Changes to a nanobody directed at nitrogen regulatory protein P-II

The target was the bacterial nitrogen regulatory protein P-II.

Target sequence: MKKIEAIIKPFKLDDVKDALQDIGIQGLTIFEAKGFGRQKGHTELYQGAEYVVDFLPKIKIEIIVEDQQVEAVVEAIQHAAYTGKIGDGKIFILPIDDIIRIRTKERGNNAL

Starting nanobody (VHH), numbered sequentially and not by an antibody scheme: EVQLVESGGGLVQAGGSLRLSCVASGIIIEYRAMAWYRQPPGNERDWVATIYREKTTYADSVKGRFTVSRDNAKNTLYLQMNSLEPEDTATYYCWDMKYKIWGQGTLVTVSS

A model of the two together, with the target as the first chain:
């Protein structure tokens, strides 16, 4: 089992959701987040001048998948979230020891 | 109604090659995550390969010997199997990830 975390641009959420549904992924959780970066063109000056770095809104998606589903899920997210511009985000693939459905106490693939 | 029909199985000598086909109806495979699985005699089904968009992935046991592809005009999924070994003897199934639908399978027997 793997956990897929994706940081994406907020306006791409519907496209990513639709792509995931099209390959049979029904359950996902999203988080509203803010990313730190240098997208405003401010110069960094270390000689006493202040530079401003703004947080930008991002969406984090979390999905748990079976190992054989990982690459299809990654491709679906990457294709749907792509713009080619700075800030398209990142996809993280993490191992998961177990999953427990709170309501039923089901474990592993049965809890997916 | 979704149907998957595998063909191309048969008896082949070790070191030989075989190409399996899976003709789909009721879905358009171009837009689907599709996979090949195999079930060796007396064992569970094992994942072999997945294709989604331009991305293909393979189980370690077949990597470099098997190639999954598709012909979108014929709505057909292929598995090219090269350098076959007796351990590749199994019934091979194609599978649609979204609906979790199996074909009826095609038997491949690899003799020493």
């Amino acid at each position: 089992m793997k956990k897929i975390e994706a940081i994406i641009k907020p306006f791409k959420l519907d496209d990513v959701k639709d792509a995931l549904q099209d390959i049979g992924i029904q359950g996902l959780t999203i988080f509203e987040a803010k990313g730190f970066g240098r997208q405003k063109g401010h110069t960094e000056l270390y000689q006493g001048a202040e530079y401003v770095v703004d947080f930008l809104p991002k969406i984090k998606i979390e999905i748990i998948v079976e190992d054989q589903q990982v690459e299809a899920v990654v491709e679906a997210i990457q294709h749907a979230a792509y713009t080619g511009k700075i800030g398209d985000g990142k996809i993280f693939i993490l191992p998961i020891d177990d999953i427990i459905r709170i309501r039923t106490k089901e474990r592993g693939n049965n809890a997916l | 109604e979704v149907q998957l029909v595998e063909s191309g199985g048969g008896l082949v000598q070790a070191g030989g090659s075989l190409r399996l086909s899976c003709v789909a109806s009721g879905i358009i495979i171009e837009y689907r995550a599709m996979a090949w699985y195999r079930q060796p005699p007396g064992n569970e089904r094992d994942w072999v390969a997945t294709i989604y968009r331009e991305k293909t992935t393979y189980a370690d046991s077949v990597k470099g010997r098997f190639t999954v592809s598709r012909d979108n005009a014929k709505n057909t999924l292929y598995l090219q199997m090269n350098s076959l070994e007796p351990e590749d003897t199994a019934t091979y199934y194609c599978w649609d990830m979204k609906y979790k639908i199996w074909g009826q399978g095609t038997l491949v027997t690899v003799s020493s």

All structures and binding effects here were computed, not measured, and may be mistaken.

Design 1. Lys98Leu + Lys100Leu was predicted to diminish binding greatly relative to the starting nanobody. In the binder's CDR3, Lys98 had rested against target Asp22, Ile23 and Gly24, while Lys100 had only grazed target Gln69. With both leucines, the nanobody could not be placed reliably. Losing a positive charge beside the acidic Asp22 was a plausible cause, although the two changes were not separated.

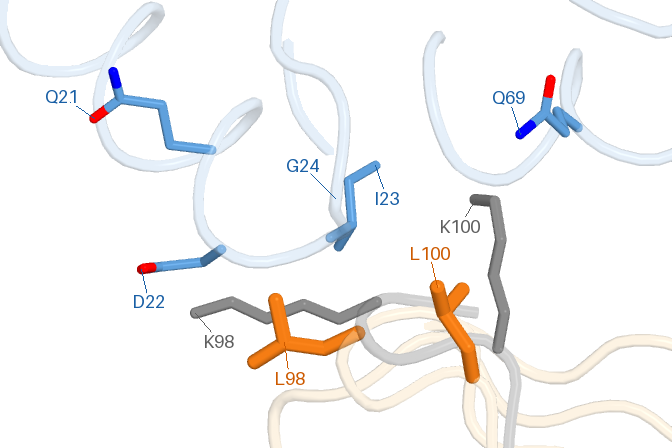
Lys98Leu + Lys100Leu laid onto the earlier design's pose, with old side chains in gray, new ones in orange, and target Gln21, Asp22, Ile23, Gly24 and Gln69 in blue. Each close-up shows one of several predicted models, with close polar atoms joined by dashes; the text counts only contacts that most of the models share.

Design 2. With Arg32Asn, the modelled interaction got weaker. This CDR1 arginine had made no consistent contact with the target, yet its replacement left the binding geometry uncertain. The contacts did not explain the result, though the positive charge may have helped at a distance on this acidic surface.

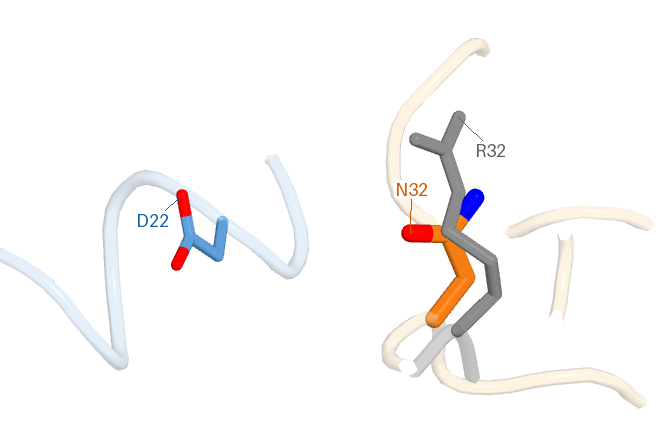
Arg32Asn, shown with target Asp22.

Design 3. Lys55Asn + Lys98Ser made the modelled interaction much weaker. Binder Lys55, in CDR2, had lain against target Glu71 and Glu75, forming a salt bridge with Glu71, and binder Lys98 had covered target Asp22 to Gly24. Both replacements were shorter and uncharged, and no dependable complex emerged. The loss could not be assigned to either change alone.

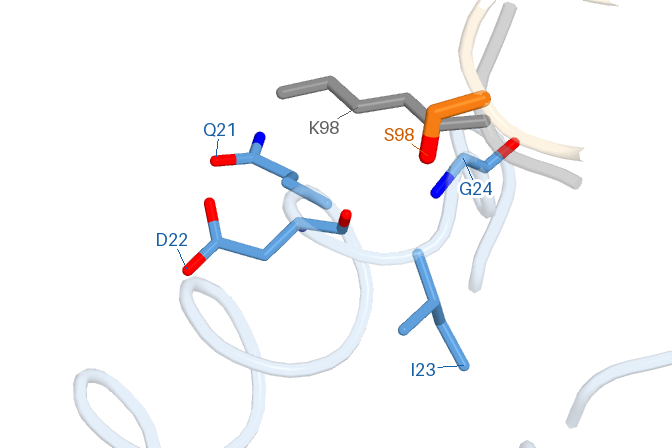
Lys98Ser laid onto the earlier design's pose, with target Gln21, Asp22, Ile23 and Gly24.

Design 4. Ala33Ser + Thr57Ser was predicted to diminish binding sharply, so the starting nanobody remained the best design so far. Ala33 in CDR1 had touched target Ile23, and Thr57 in CDR2 had touched target Glu71. The variant's position on the target was unresolved. A hydroxyl beside the nonpolar Ile23 may have been costly, since a buried polar group needs a hydrogen-bond partner.

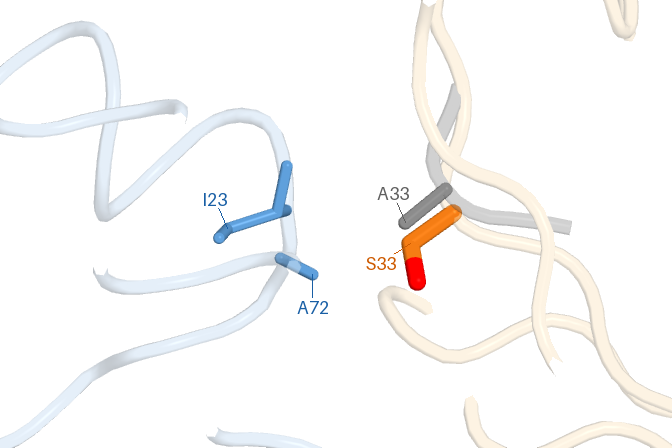
Ala33Ser, shown with target Ile23 and Ala72.

Design 5. Glu54Lys + Lys55Ala was predicted to boost binding, and this became the best design so far. In CDR2, Glu54 had held a negative charge close to target Glu75, whereas the new lysine lay against that residue. Binder Ala55 gave up the salt bridge to target Glu71 but stayed in contact with Glu75. Relief of charge repulsion probably outweighed the lost bridge, although neither change was tested alone. Both were carried forward.

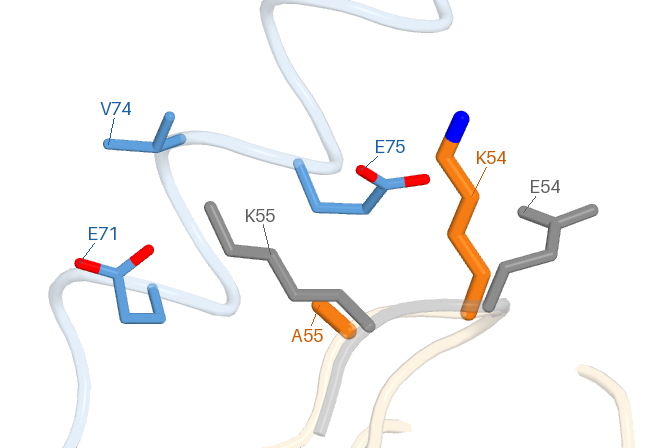
Glu54Lys + Lys55Ala, shown with target Glu71, Val74 and Glu75.

Design 6. After Arg32Tyr + Thr57Arg, the modelled interaction got far weaker. In the best design so far, binder Arg32 had hydrogen-bonded to the backbone of target Asp22, and binder Thr57 had met target Glu71. The variant had no trustworthy placement. Arginine could complement a glutamate in charge, so its bulk at position 57, or the change at position 32, may have been the difficulty.

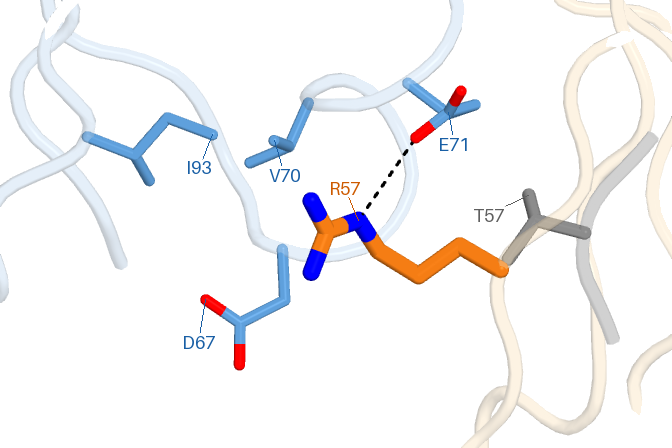
Thr57Arg, shown with target Asp67, Val70, Glu71 and Ile93.

Design 7. Arg53Tyr + Thr57Asn gave a much weaker modelled interaction. Arg53 in CDR2 had lain along target Glu75 and His79, with a salt bridge to the first and a hydrogen bond to the second. Tyrosine could not supply that charge pairing, and asparagine altered the residue facing target Glu71. The new contacts were too uncertain to interpret.

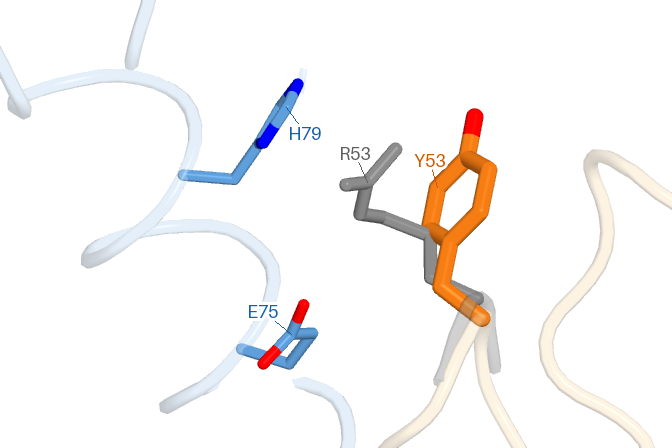
Arg53Tyr, shown with target Glu75 and His79.

Design 8. Ala55Asn + Lys100Asn was predicted to diminish binding by a wide margin. Binder Ala55 had sat against target Glu75, while binder Lys100 had merely brushed target Gly24. No convincing arrangement was found for the variant. A larger polar group at position 55 or the reduced positive charge might have contributed, but these modest contacts did not readily explain so large a drop.

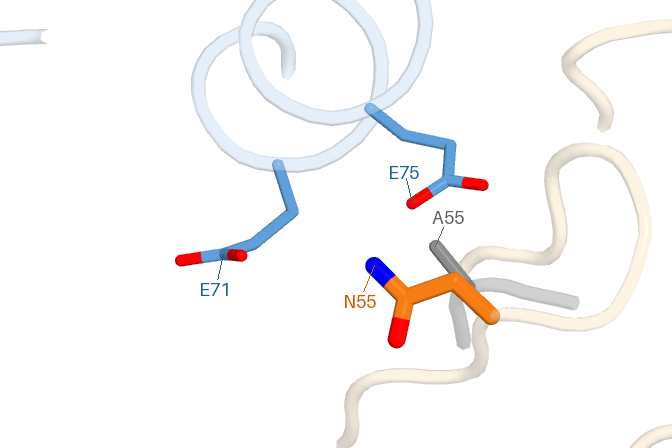
Ala55Asn, shown with target Glu71 and Glu75.

Design 9. With Arg53Ser + Met97Leu, the modelled interaction became far weaker. Serine was presumably too short to replace the arginine's links to target Glu75 and His79. In CDR3, the flexible Met97, which had touched target Gln69, became a branched residue that might fit differently. The complex was poorly defined, and either change could have been responsible.

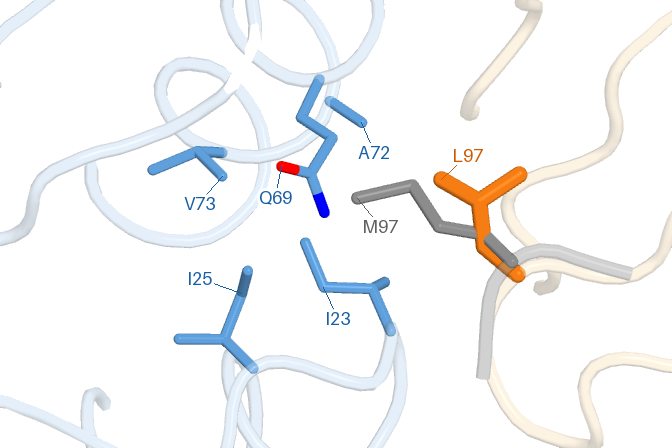
Met97Leu, shown with target Ile23, Ile25, Gln69, Ala72 and Val73.

Design 10. Thr56Ile made the modelled interaction stronger and was carried forward in the new best design so far. Neither threonine nor isoleucine at this CDR2 position touched the target consistently, so direct contacts did not account for the gain. Isoleucine kept threonine's branching while being more hydrophobic, and it may have helped support the loop.

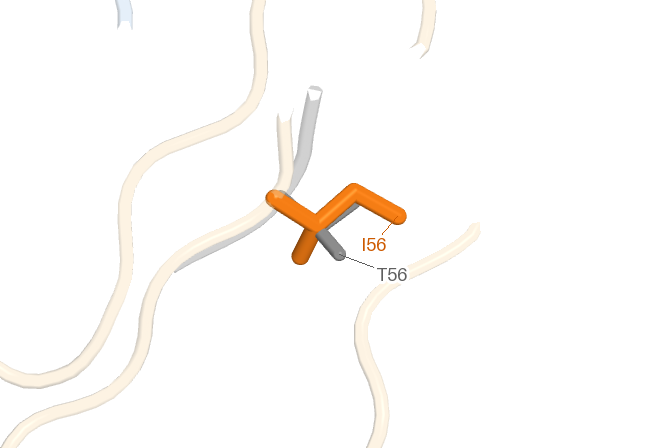
Thr56Ile, with no target residue near enough to be drawn.

Design 11. Ala33Trp was predicted to diminish binding severely. The binder's small alanine had fitted against target Ile23, and with tryptophan the nanobody found no well-defined position. The indole ring was probably too large for the space. Together with design 4, this suggested a need for a side chain both small and nonpolar, though only tryptophan was tested alone.

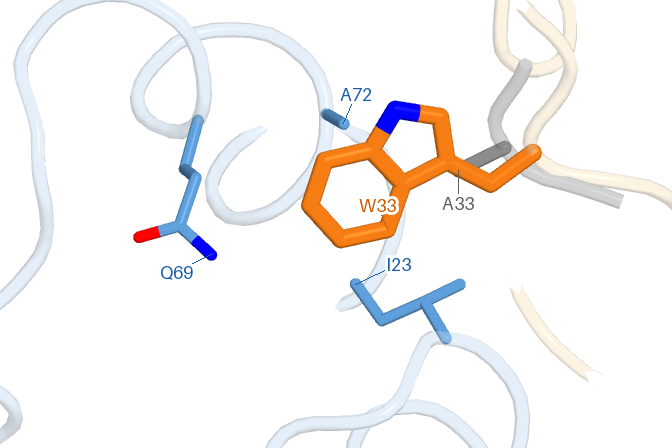
Ala33Trp, shown with target Ile23, Gln69 and Ala72.

Design 12. Ala55Leu + Thr57Pro left the modelled interaction much weaker. Binder Leu55 met target Glu71 instead of Glu75, Pro57 kept the contact with Glu71, and binder Met97 gained one with target Ala72. However, binder Lys54 lost touch with Glu75, and Thr50 in CDR2 lost a hydrogen bond to the backbone of target Gln68. The bulkier leucine or the rigid proline may have displaced the loop.

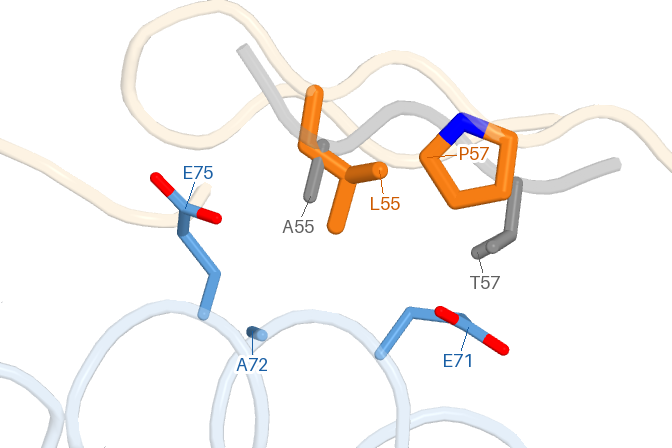
Ala55Leu + Thr57Pro, shown with target Glu71, Ala72 and Glu75.

Design 13. Lys54Glu + Ala55Ser was predicted to diminish binding. Binder Ser55 still lay against target Glu75, but Glu54 only skimmed it, and the hydrogen bond from binder Thr50 to target Gln68 disappeared. This agreed with the inference from design 5 that an acid at position 54 was repelled by Glu75, although position 55 had again changed alongside it.

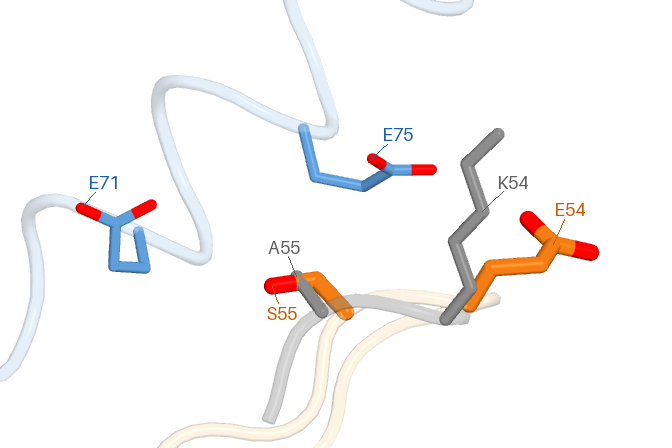
Lys54Glu + Ala55Ser, shown with target Glu71 and Glu75.

Design 14. With Arg53Ile, the modelled interaction got far weaker. The isoleucine side chain could form neither the salt bridge to target Glu75 nor the hydrogen bond to target His79, and no reliable binding mode was obtained. This single change isolated the importance of the arginine, which designs 7 and 9 had only suggested.

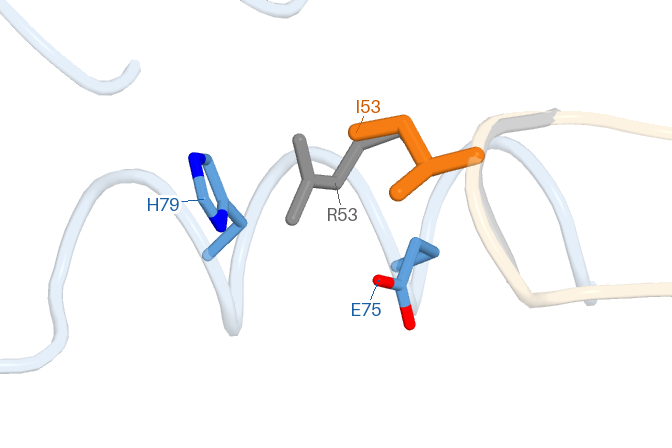
Arg53Ile, shown with target Glu75 and His79.

Design 15. Thr50Tyr + Ala55Thr was predicted to diminish binding greatly. Binder Thr50 had hydrogen-bonded to the backbone of target Gln68, and binder Ala55 had touched target Glu75. The variant's orientation was uncertain. Tyrosine would hold its hydroxyl much farther out than threonine, and either enlarged side chain could have crowded the target helix.

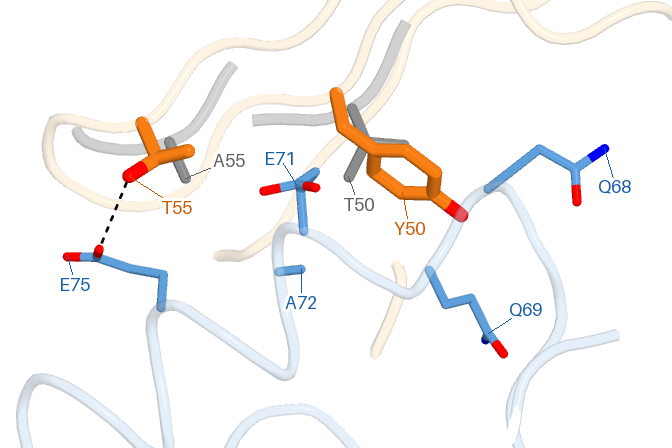
Thr50Tyr + Ala55Thr, shown with target Gln68, Gln69, Glu71, Ala72 and Glu75.

Design 16. Arg53Asn + Lys98Tyr produced a much weaker modelled interaction. The changes removed the binder's positive charges facing target Glu75 and Asp22, and the resulting complex was unresolved. Given design 14, losing the arginine may have been enough, so little could be concluded about tyrosine at position 98.

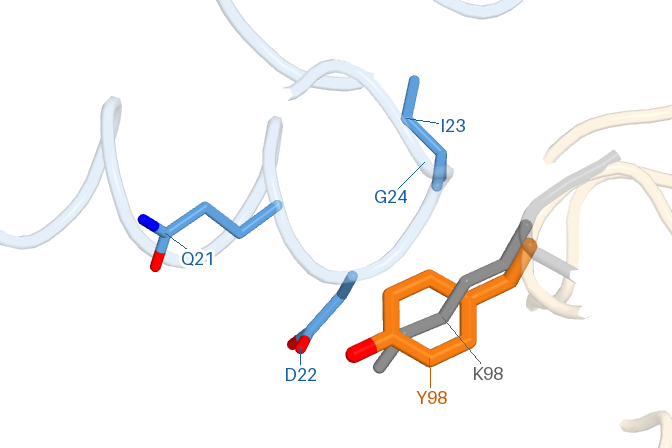
Lys98Tyr laid onto the earlier design's pose, with target Gln21, Asp22, Ile23 and Gly24.

Design 17. Arg32Asn + Thr57Ser was predicted to boost binding, and both changes were kept. Binder Asn32 grazed target Asp22 just as the arginine had, and binder Ser57 preserved the contact with target Glu71. The new contacts lay elsewhere: binder Met97 reached target Ile23 and Ile25, suggesting a small shift that improved hydrophobic packing. Arg32Asn had been unfavorable alone in design 2, and Thr57Ser had been part of the unfavorable design 4, so their value seemed to depend on the surrounding sequence.

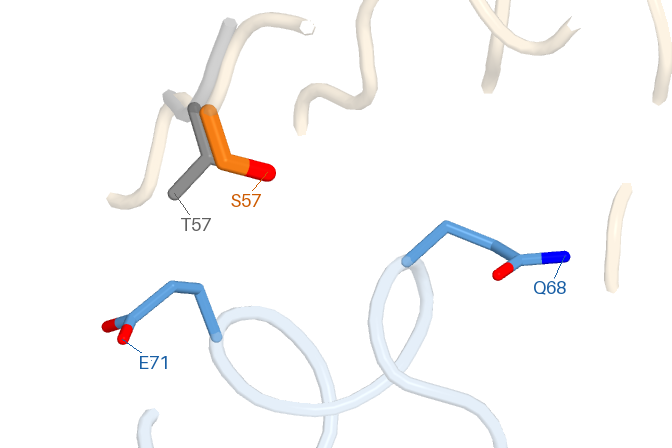
Thr57Ser, shown with target Gln68 and Glu71.

Design 17 was the best overall, carrying Arg32Asn + Glu54Lys + Lys55Ala + Thr56Ile + Thr57Ser. Its modelled interaction was much stronger than that of the starting nanobody, and its interface was predicted with moderate confidence.

Final sequence: EVQLVESGGGLVQAGGSLRLSCVASGIIIEYNAMAWYRQPPGNERDWVATIYRKAISYADSVKGRFTVSRDNAKNTLYLQMNSLEPEDTATYYCWDMKYKIWGQGTLVTVSS

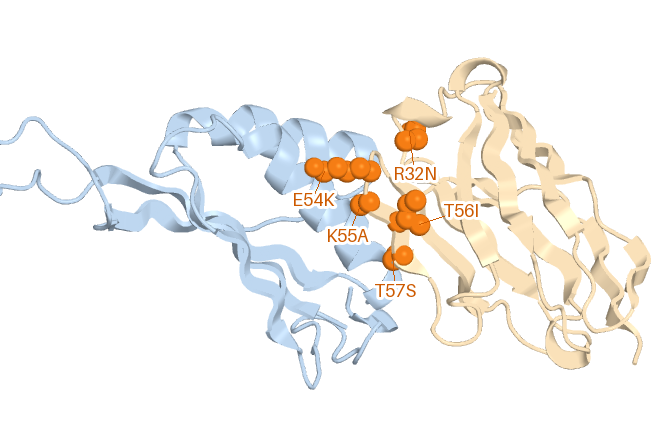
The whole final complex, with the target in pale blue, the binder in pale orange, and side chains that differ from the start as orange spheres.

On this target, the predictions favored a binder that met acidic residues with well-placed positive charges. The clearest case was binder Arg53, facing target Glu75 and His79. Designs with lysine at position 54 were also preferred to those with glutamate, and binder Lys98 ended with a salt bridge to target Asp22, though both positions were only changed in pairs. Around target Ile23, the favored design offered a small Ala33, an aromatic Tyr52 and a flexible, nonpolar Met97, while binder Trp47 and Thr50 engaged target Gln68. Tyr52, which also covered target Ala72, Glu75 and Ala76, and Trp47 were never varied.

The predictions further favored compact side chains against target Glu71 and Glu75, namely alanine at binder position 55 and serine or threonine at 57, with isoleucine between them. They argued against replacing Arg53 or putting bulk at position 33. Less directly, they disfavored an acid at 54, loss of Lys98, and larger or more rigid replacements for the small residues at 50, 55 and 57.